# Minibinder design review: a Stenotrophomonas BLUF domain-containing protein

The target was a BLUF domain-containing protein from Stenotrophomonas.

Target sequence: MPVLAMAFLSTAVQPWNPSHLDALVDEAAAFNREVGVTGVLLFDGIHFLQYLEGPAAGLDVAFARVQRSPHHMGPQELGRGRPGGRLVPDWPMRWLLADPTQLRRVVNADWSDDATADGGRPSAGEAIGLLQAYLKPFVSPPNRT

Starting binder sequence: MKTLKELAEEMKEASEKKDYEKIRELQIEMVDLTQDNKEEMKREVLSVMFLFQPVFKEAYKQL

Computed backbone of the complex, before any changes:
Amino acid sequence: MPVLAMAFLSTAVQPWNPSHLDALVDEAAAFNREVGVTGVLLFDGIHFLQYLEGPAAGLDVAFARVQRSPHHMGPQELGRGRPGGRLVPDWPMRWLLADPTQLRRVVNADWSDDATADGGRPSAGEAIGLLQAYLKPFVSPPNRT
Amino acid sequence: MKTLKELAEEMKEASEKKDYEKIRELQIEMVDLTQDNKEEMKREVLSVMFLFQPVFKEAYKQL
Repeated sequence: MPVLAMAFLSTAVQPWNPSHLDALVDEAAAFNREVGVTGVLLFDGIHFLQYLEGPAAGLDVAFARVQRSPHHMGPQELGRGRPGGRLVPDWPMRWLLADPTQLRRVVNADWSDDATADGGRPSAGEAIGLLQAYLKPFVSPPNRT
Repeated sequence: MKTLKELAEEMKEASEKKDYEKIRELQIEMVDLTQDNKEEMKREVLSVMFLFQPVFKEAYKQL
């Protein structure tokens, strides 16, 4: 089963404190574990950028949950892609801060998985590459063992 | 390296001057404090960003 990915941009419905984000992320993580989804929520003080990855069926269910959430408004799907492997395999969900300039770069980047132009091979796309670079310091934690 | 308190004080001054380039620079510095998996630092930074949310919103209208 290939790993698929998708991302959405939305606007926070109110100013958020850390306990609100912790609770939102804990609920998302519990759900995502059940459907085989991993992901990250980036917050710049105004907008959420949510990245999800996993099997197609898991992503469909997780996205439906995101669309029903009262914690943001106007979720806009940015695109879908095939990252070739999970970017955040250990995170059913985690929130991180990001600066608005980096979020804007991801929002404006090409999400298309041009598999037909690339001979049917999965492609990470420009947007997924930007996310991977941003997440690198967070994905490689100190030695745990 | 600046502390979060020092960044917040500079943010207040930049907001009074409407120095939006400085406001954006300060937000980047605040976010940089959260690198290297510092879970408690992101919560402290978000609390400060919460206080300055209208300032950040105004600064990024110019992009």

All structures and effects on binding described here were computed predictions, not laboratory measurements.

## Asparagine in place of Leu46

With asparagine in place of binder Leu46, the variant ranked far worse than the starting design, which remained the template, the best design so far. From helix 3, leucine had nestled among target Pro18, Leu21, Phe43, Trp95 and Leu97. The variant could not be placed reliably, probably because this hydrophobic patch offered a polar amide few hydrogen-bond partners.

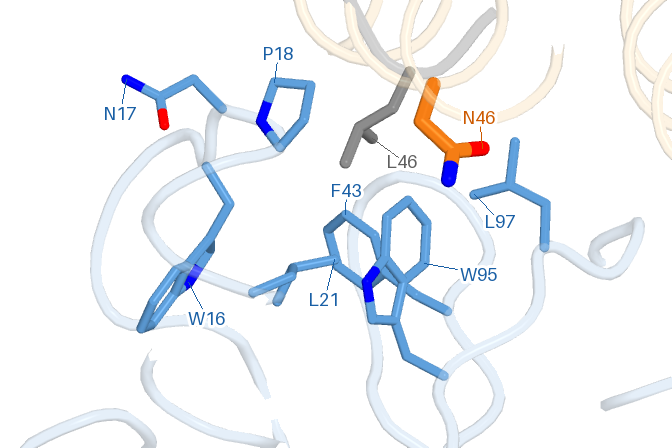
Asparagine (orange) in place of binder Leu46 (gray), overlaid on the template's pose, with target residues including Leu21, Phe43 and Trp95 in blue. Only one of the repeated predictions is pictured each time, with dashes for its possible hydrogen bonds; only those that persist from model to model count as bonds in the text.

## Tyrosine in place of Gln53

Tyrosine in place of Gln53, on binder helix 3, brought a predicted gain. Glutamine's hydrogen bond to the backbone of target Gly45 gave way to packing against target Gln14, Pro15 and Ile46, while binder Leu46 and Phe50 reached target Asn17. A broad ring apparently suited these loops better than the amide did. This variant became the template.

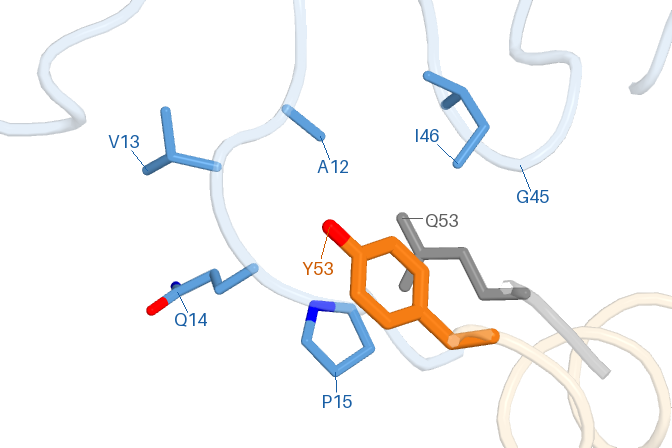
Tyrosine in place of binder Gln53, with target Gln14, Pro15, Gly45 and Ile46.

## Glutamate in place of Asn37, phenylalanine in place of Leu46

Combining glutamate in place of binder Asn37 with phenylalanine in place of Leu46 produced a large predicted loss. Asn37, in a loop, had only grazed target Pro137 and Phe138, whereas Leu46 had filled the hydrophobic patch. No dependable pose emerged; the ring may have been too bulky, but neither mutation was isolated.

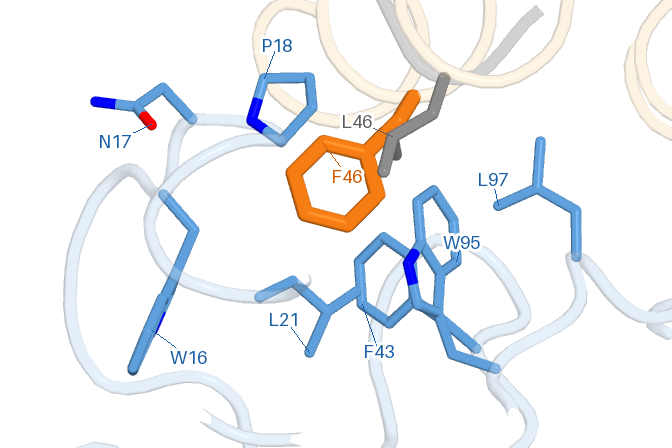
Phenylalanine in place of binder Leu46, with target Leu21, Phe43 and Trp95.

## Phenylalanine in place of Gln27, isoleucine in place of Phe56

A binder with phenylalanine in place of Gln27 and isoleucine in place of Phe56 ranked worse. On helix 2, Phe27 lay against target Asp44 and Pro100 but could not keep glutamine's hydrogen bond to the Asp44 backbone. Target Ile46 also lost its contacts with binder positions 53 and 56. Either change could have contributed.

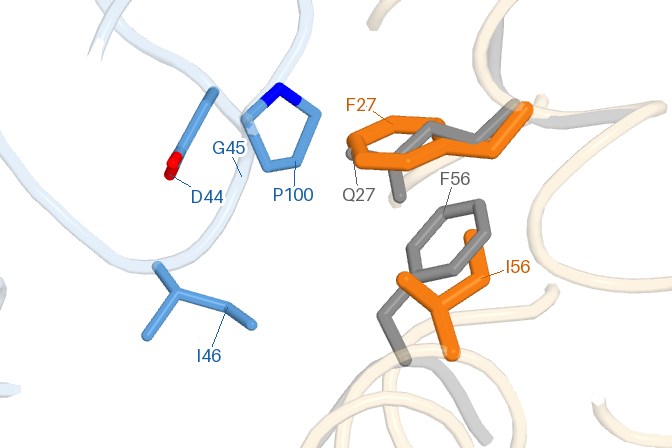
Phenylalanine in place of binder Gln27 and isoleucine in place of Phe56, with target Asp44, Ile46 and Pro100.

## Isoleucine in place of Val45

Isoleucine in place of Val45, on binder helix 3, ranked far worse. Both side chains rested on target Leu97, which binder Met49 now touched too. Room for an extra carbon may have been limited, but the contacts did not explain the drop.

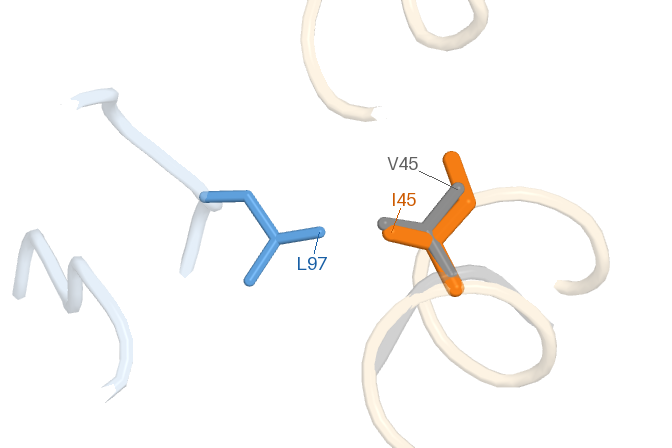
Isoleucine in place of binder Val45, with target Leu97.

## Aspartate in place of Tyr60

With aspartate in place of Tyr60, late in helix 3, the binder ranked better and became the template. Tyrosine had touched target Asp44, Ile46, His47 and Pro100 and hydrogen-bonded to the Asp44 backbone; aspartate kept only Ile46. However, binder Phe56 settled against that same isoleucine, and binder Asn37 gained a hydrogen bond to the backbone of target Phe138. Removing the ring may have let the binder seat better elsewhere.

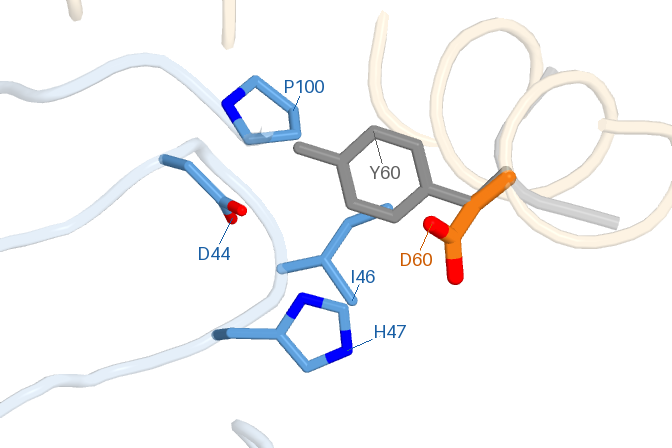
Aspartate in place of binder Tyr60, with target Asp44, Ile46, His47 and Pro100.

## Aspartate in place of Glu39 and Val45

Aspartate in place of both Glu39 and Val45 on binder helix 3 led to a large predicted loss. Glu39 had formed a salt bridge with target Arg94, and Val45 had covered target Leu97; the variant's placement was uncertain. A shorter reach to the arginine, a charge beside the leucine, or both could have been responsible.

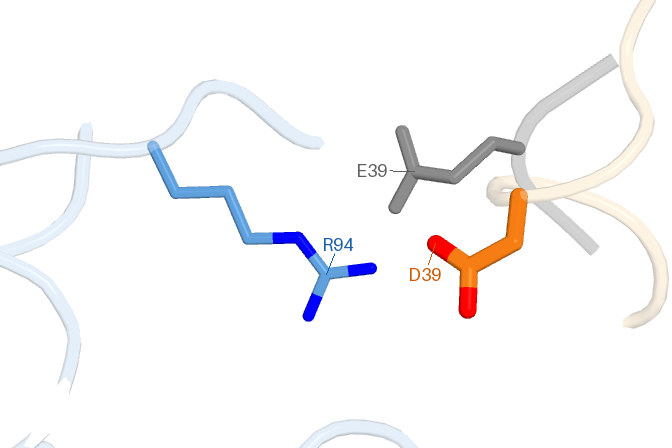
Aspartate in place of binder Glu39, overlaid on the template's pose, with target Arg94.

## Serine in place of Asp36, phenylalanine in place of Leu46

Serine in place of binder Asp36, paired with phenylalanine in place of Leu46, ranked far worse. Loop position 36 made no lasting target contact in either form. Phe46 kept leucine's partners and added target Trp16, and binder Asp60 formed a salt bridge with target Arg104. Yet binder Asn37 lost its hydrogen bond to target Phe138, and binder Phe50 and Tyr53 left target Asn17 and Gln14, respectively. The larger ring may have shifted the binder, although it was never tried alone.

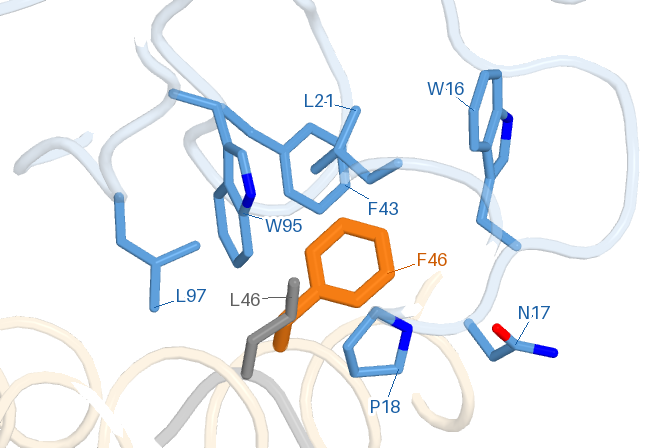
Phenylalanine in place of binder Leu46, with target Trp16, Phe43 and Trp95.

## Glutamine in place of Tyr53 and Lys57

Putting glutamine in place of both binder Tyr53 and Lys57 gave a predicted loss. Position 53 traded its packing against target Gln14 and Pro15 for glancing contacts, while position 57 still only brushed target Ile46. Given tyrosine's earlier gain on its own, the missing ring was the likelier cause.

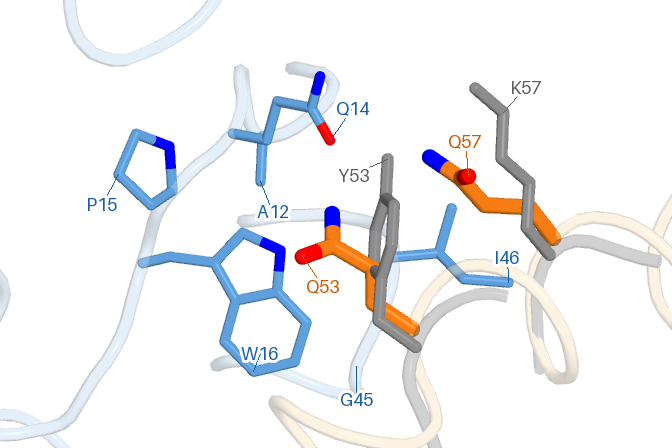
Glutamine in place of binder Tyr53 and Lys57, with target Gln14, Pro15 and Ile46.

## Valine in place of Lys57

Valine in place of binder Lys57 left the ranking essentially unchanged, and the template was kept. Both residues merely skimmed target Ile46, suggesting that neither charge nor length mattered much at this helix 3 position.

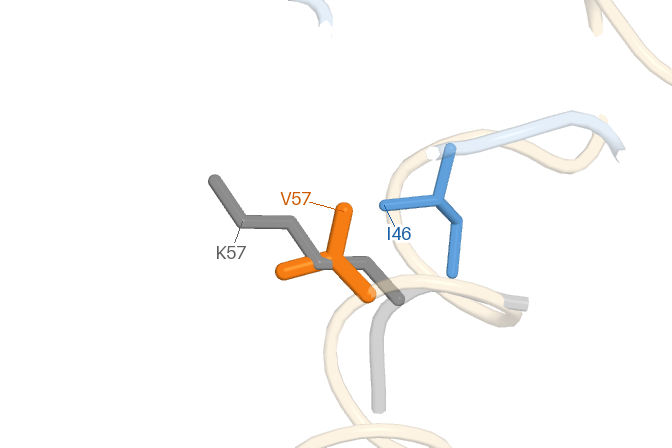
Valine in place of binder Lys57, with target Ile46.

## Serine in place of Leu46, proline in place of Phe56

The variant with serine in place of binder Leu46 and proline in place of Phe56 ranked far worse. The original residues had covered the target's hydrophobic patch and its Ile46, respectively, and without them no reliable pose was found. Small, polar serine probably left the patch unfilled, and proline may have distorted helix 3.

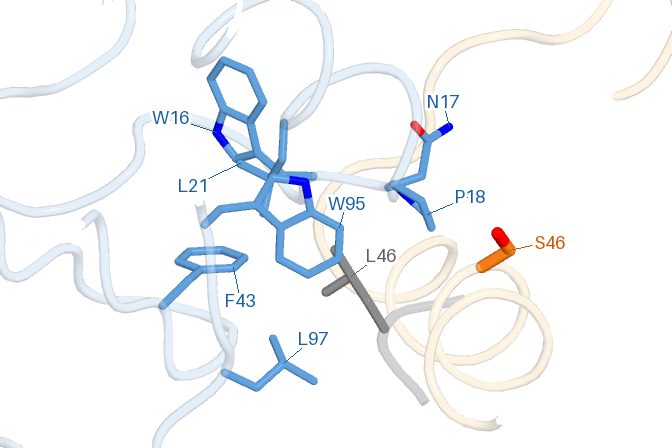
Serine in place of binder Leu46, overlaid on the template's pose, with target Leu21, Phe43 and Trp95.

## Histidine in place of Arg43

Histidine in place of Arg43, on binder helix 3, resulted in a predicted loss. Packing against target Pro18 and Trp95 survived, but the salt bridge to target Asp22 became a hydrogen bond. Shorter and mostly neutral, histidine was presumably a poorer partner for the carboxylate.

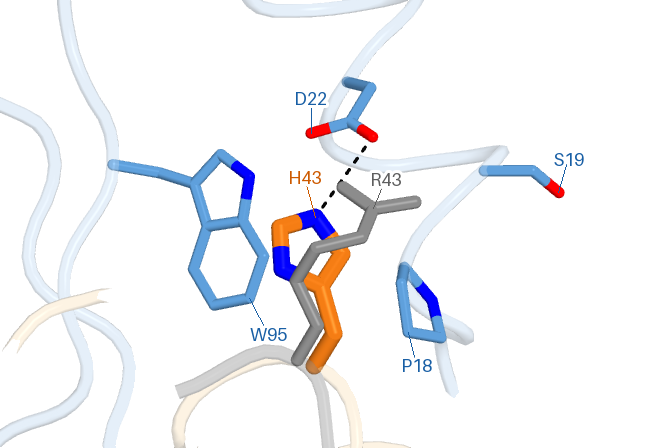
Histidine in place of binder Arg43, with target Pro18, Asp22 and Trp95.

## Glycine in place of Asn37

Glycine in place of binder Asn37 ranked about level with the template and was not adopted. It gave up hydrogen bonds to target Arg94 and the Phe138 backbone, along with packing against Phe138, so these loop contacts seemed dispensable.

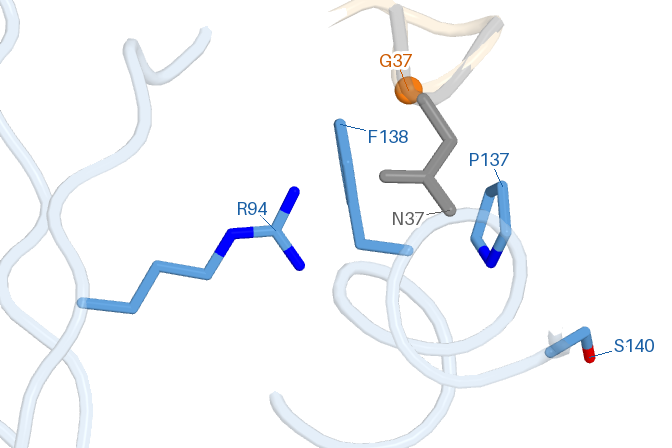
Glycine in place of binder Asn37, with target Arg94 and Phe138.

## Valine in place of Phe50

With valine in place of binder Phe50, the ranking hardly moved and the template stayed. The ring had spanned target Pro15, Trp16 and Asn17 from helix 3, whereas valine reached only Asn17. The wider coverage apparently added little.

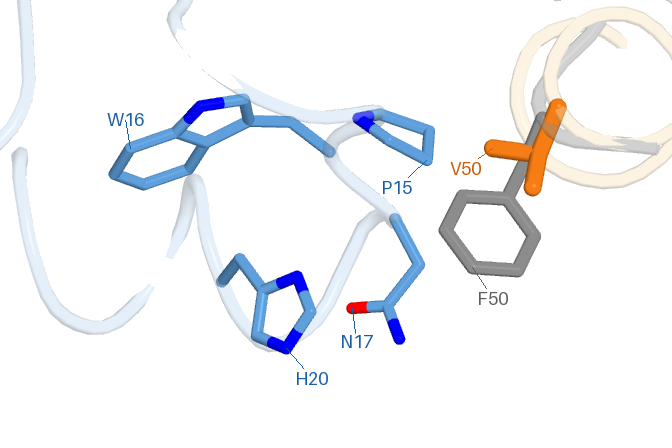
Valine in place of binder Phe50, with target Pro15, Trp16 and Asn17.

## Phenylalanine in place of Met49, tyrosine in place of Phe50

Together, phenylalanine in place of binder Met49 and tyrosine in place of Phe50 yielded a predicted gain, and both entered the template. Phe49 extended methionine's contact with target Asp44 to Gly45, while Tyr50 retained target Pro15, Trp16 and Asn17. A flat ring may have fitted well against the glycine, or the hydroxyl may have suited a partly exposed site; their effects could not be separated.

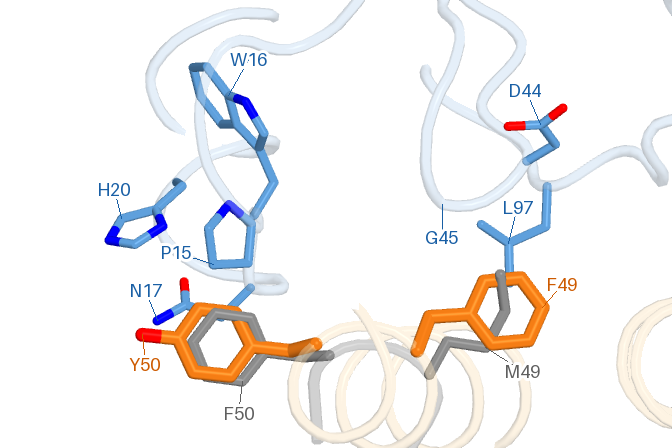
Phenylalanine in place of binder Met49 and tyrosine in place of Phe50, with target Pro15, Trp16, Asp44 and Gly45.

## Tryptophan in place of Tyr53, methionine in place of Phe56

Tryptophan in place of binder Tyr53 with methionine in place of Phe56 made no appreciable difference to the ranking and was not carried forward. Trp53 kept tyrosine's partners and added a hydrogen bond to the backbone of target Gly45. Met56, however, loosened the contact with target Ile46, and binder Leu46 lost target Leu97. These changes may have cancelled out.

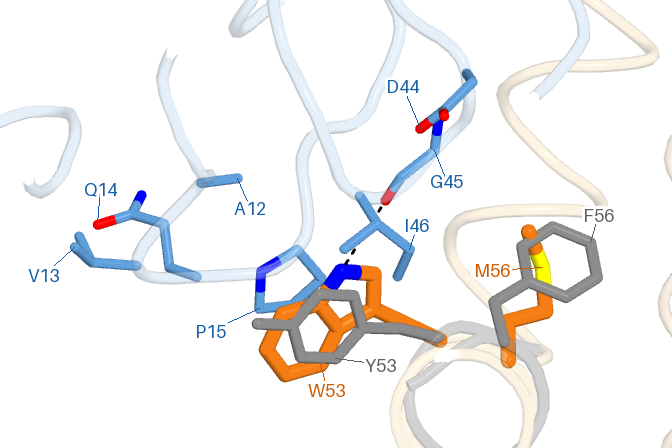
Tryptophan in place of binder Tyr53 and methionine in place of Phe56, with target Gln14, Pro15, Gly45 and Ile46.

## The final design

The best design carried phenylalanine in place of Met49, tyrosine in place of both Phe50 and Gln53, and aspartate in place of Tyr60. It ranked far better than the start, and its interface was predicted with confidence.

Final binder sequence: MKTLKELAEEMKEASEKKDYEKIRELQIEMVDLTQDNKEEMKREVLSVFYLFYPVFKEADKQL

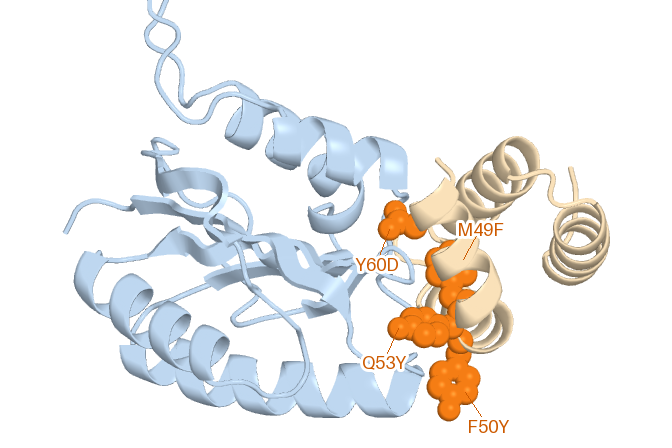
The final complex, with the target pale blue, the binder pale orange and side chains that differ from the start as orange spheres.

## What the predictions favored

The predictions favored a helix presenting closely fitted aliphatic side chains to the target's hydrophobic patch: binder Leu46 against target Leu21, Phe43 and Trp95, and binder Val45 against target Leu97. Every variant with a larger or polar residue at either position ranked far worse, though several carried a second mutation.

Around that core, the preferred designs kept salt bridges from binder Arg43 to target Asp22 and from binder Glu39 to target Arg94, plus binder Gln27's hydrogen bond to the target backbone. Of these, only Arg43 was mutated alone. Along the target's loops, the predictions favored an aromatic ring at binder position 53 and the Phe49 and Tyr50 pair, with aspartate preferred over tyrosine at 60. Binder positions 37, 50 and 57 tolerated smaller residues. The changes to avoid were added bulk or polarity at 45 and 46, loss of the positive charge at 43 and, probably, proline within helix 3.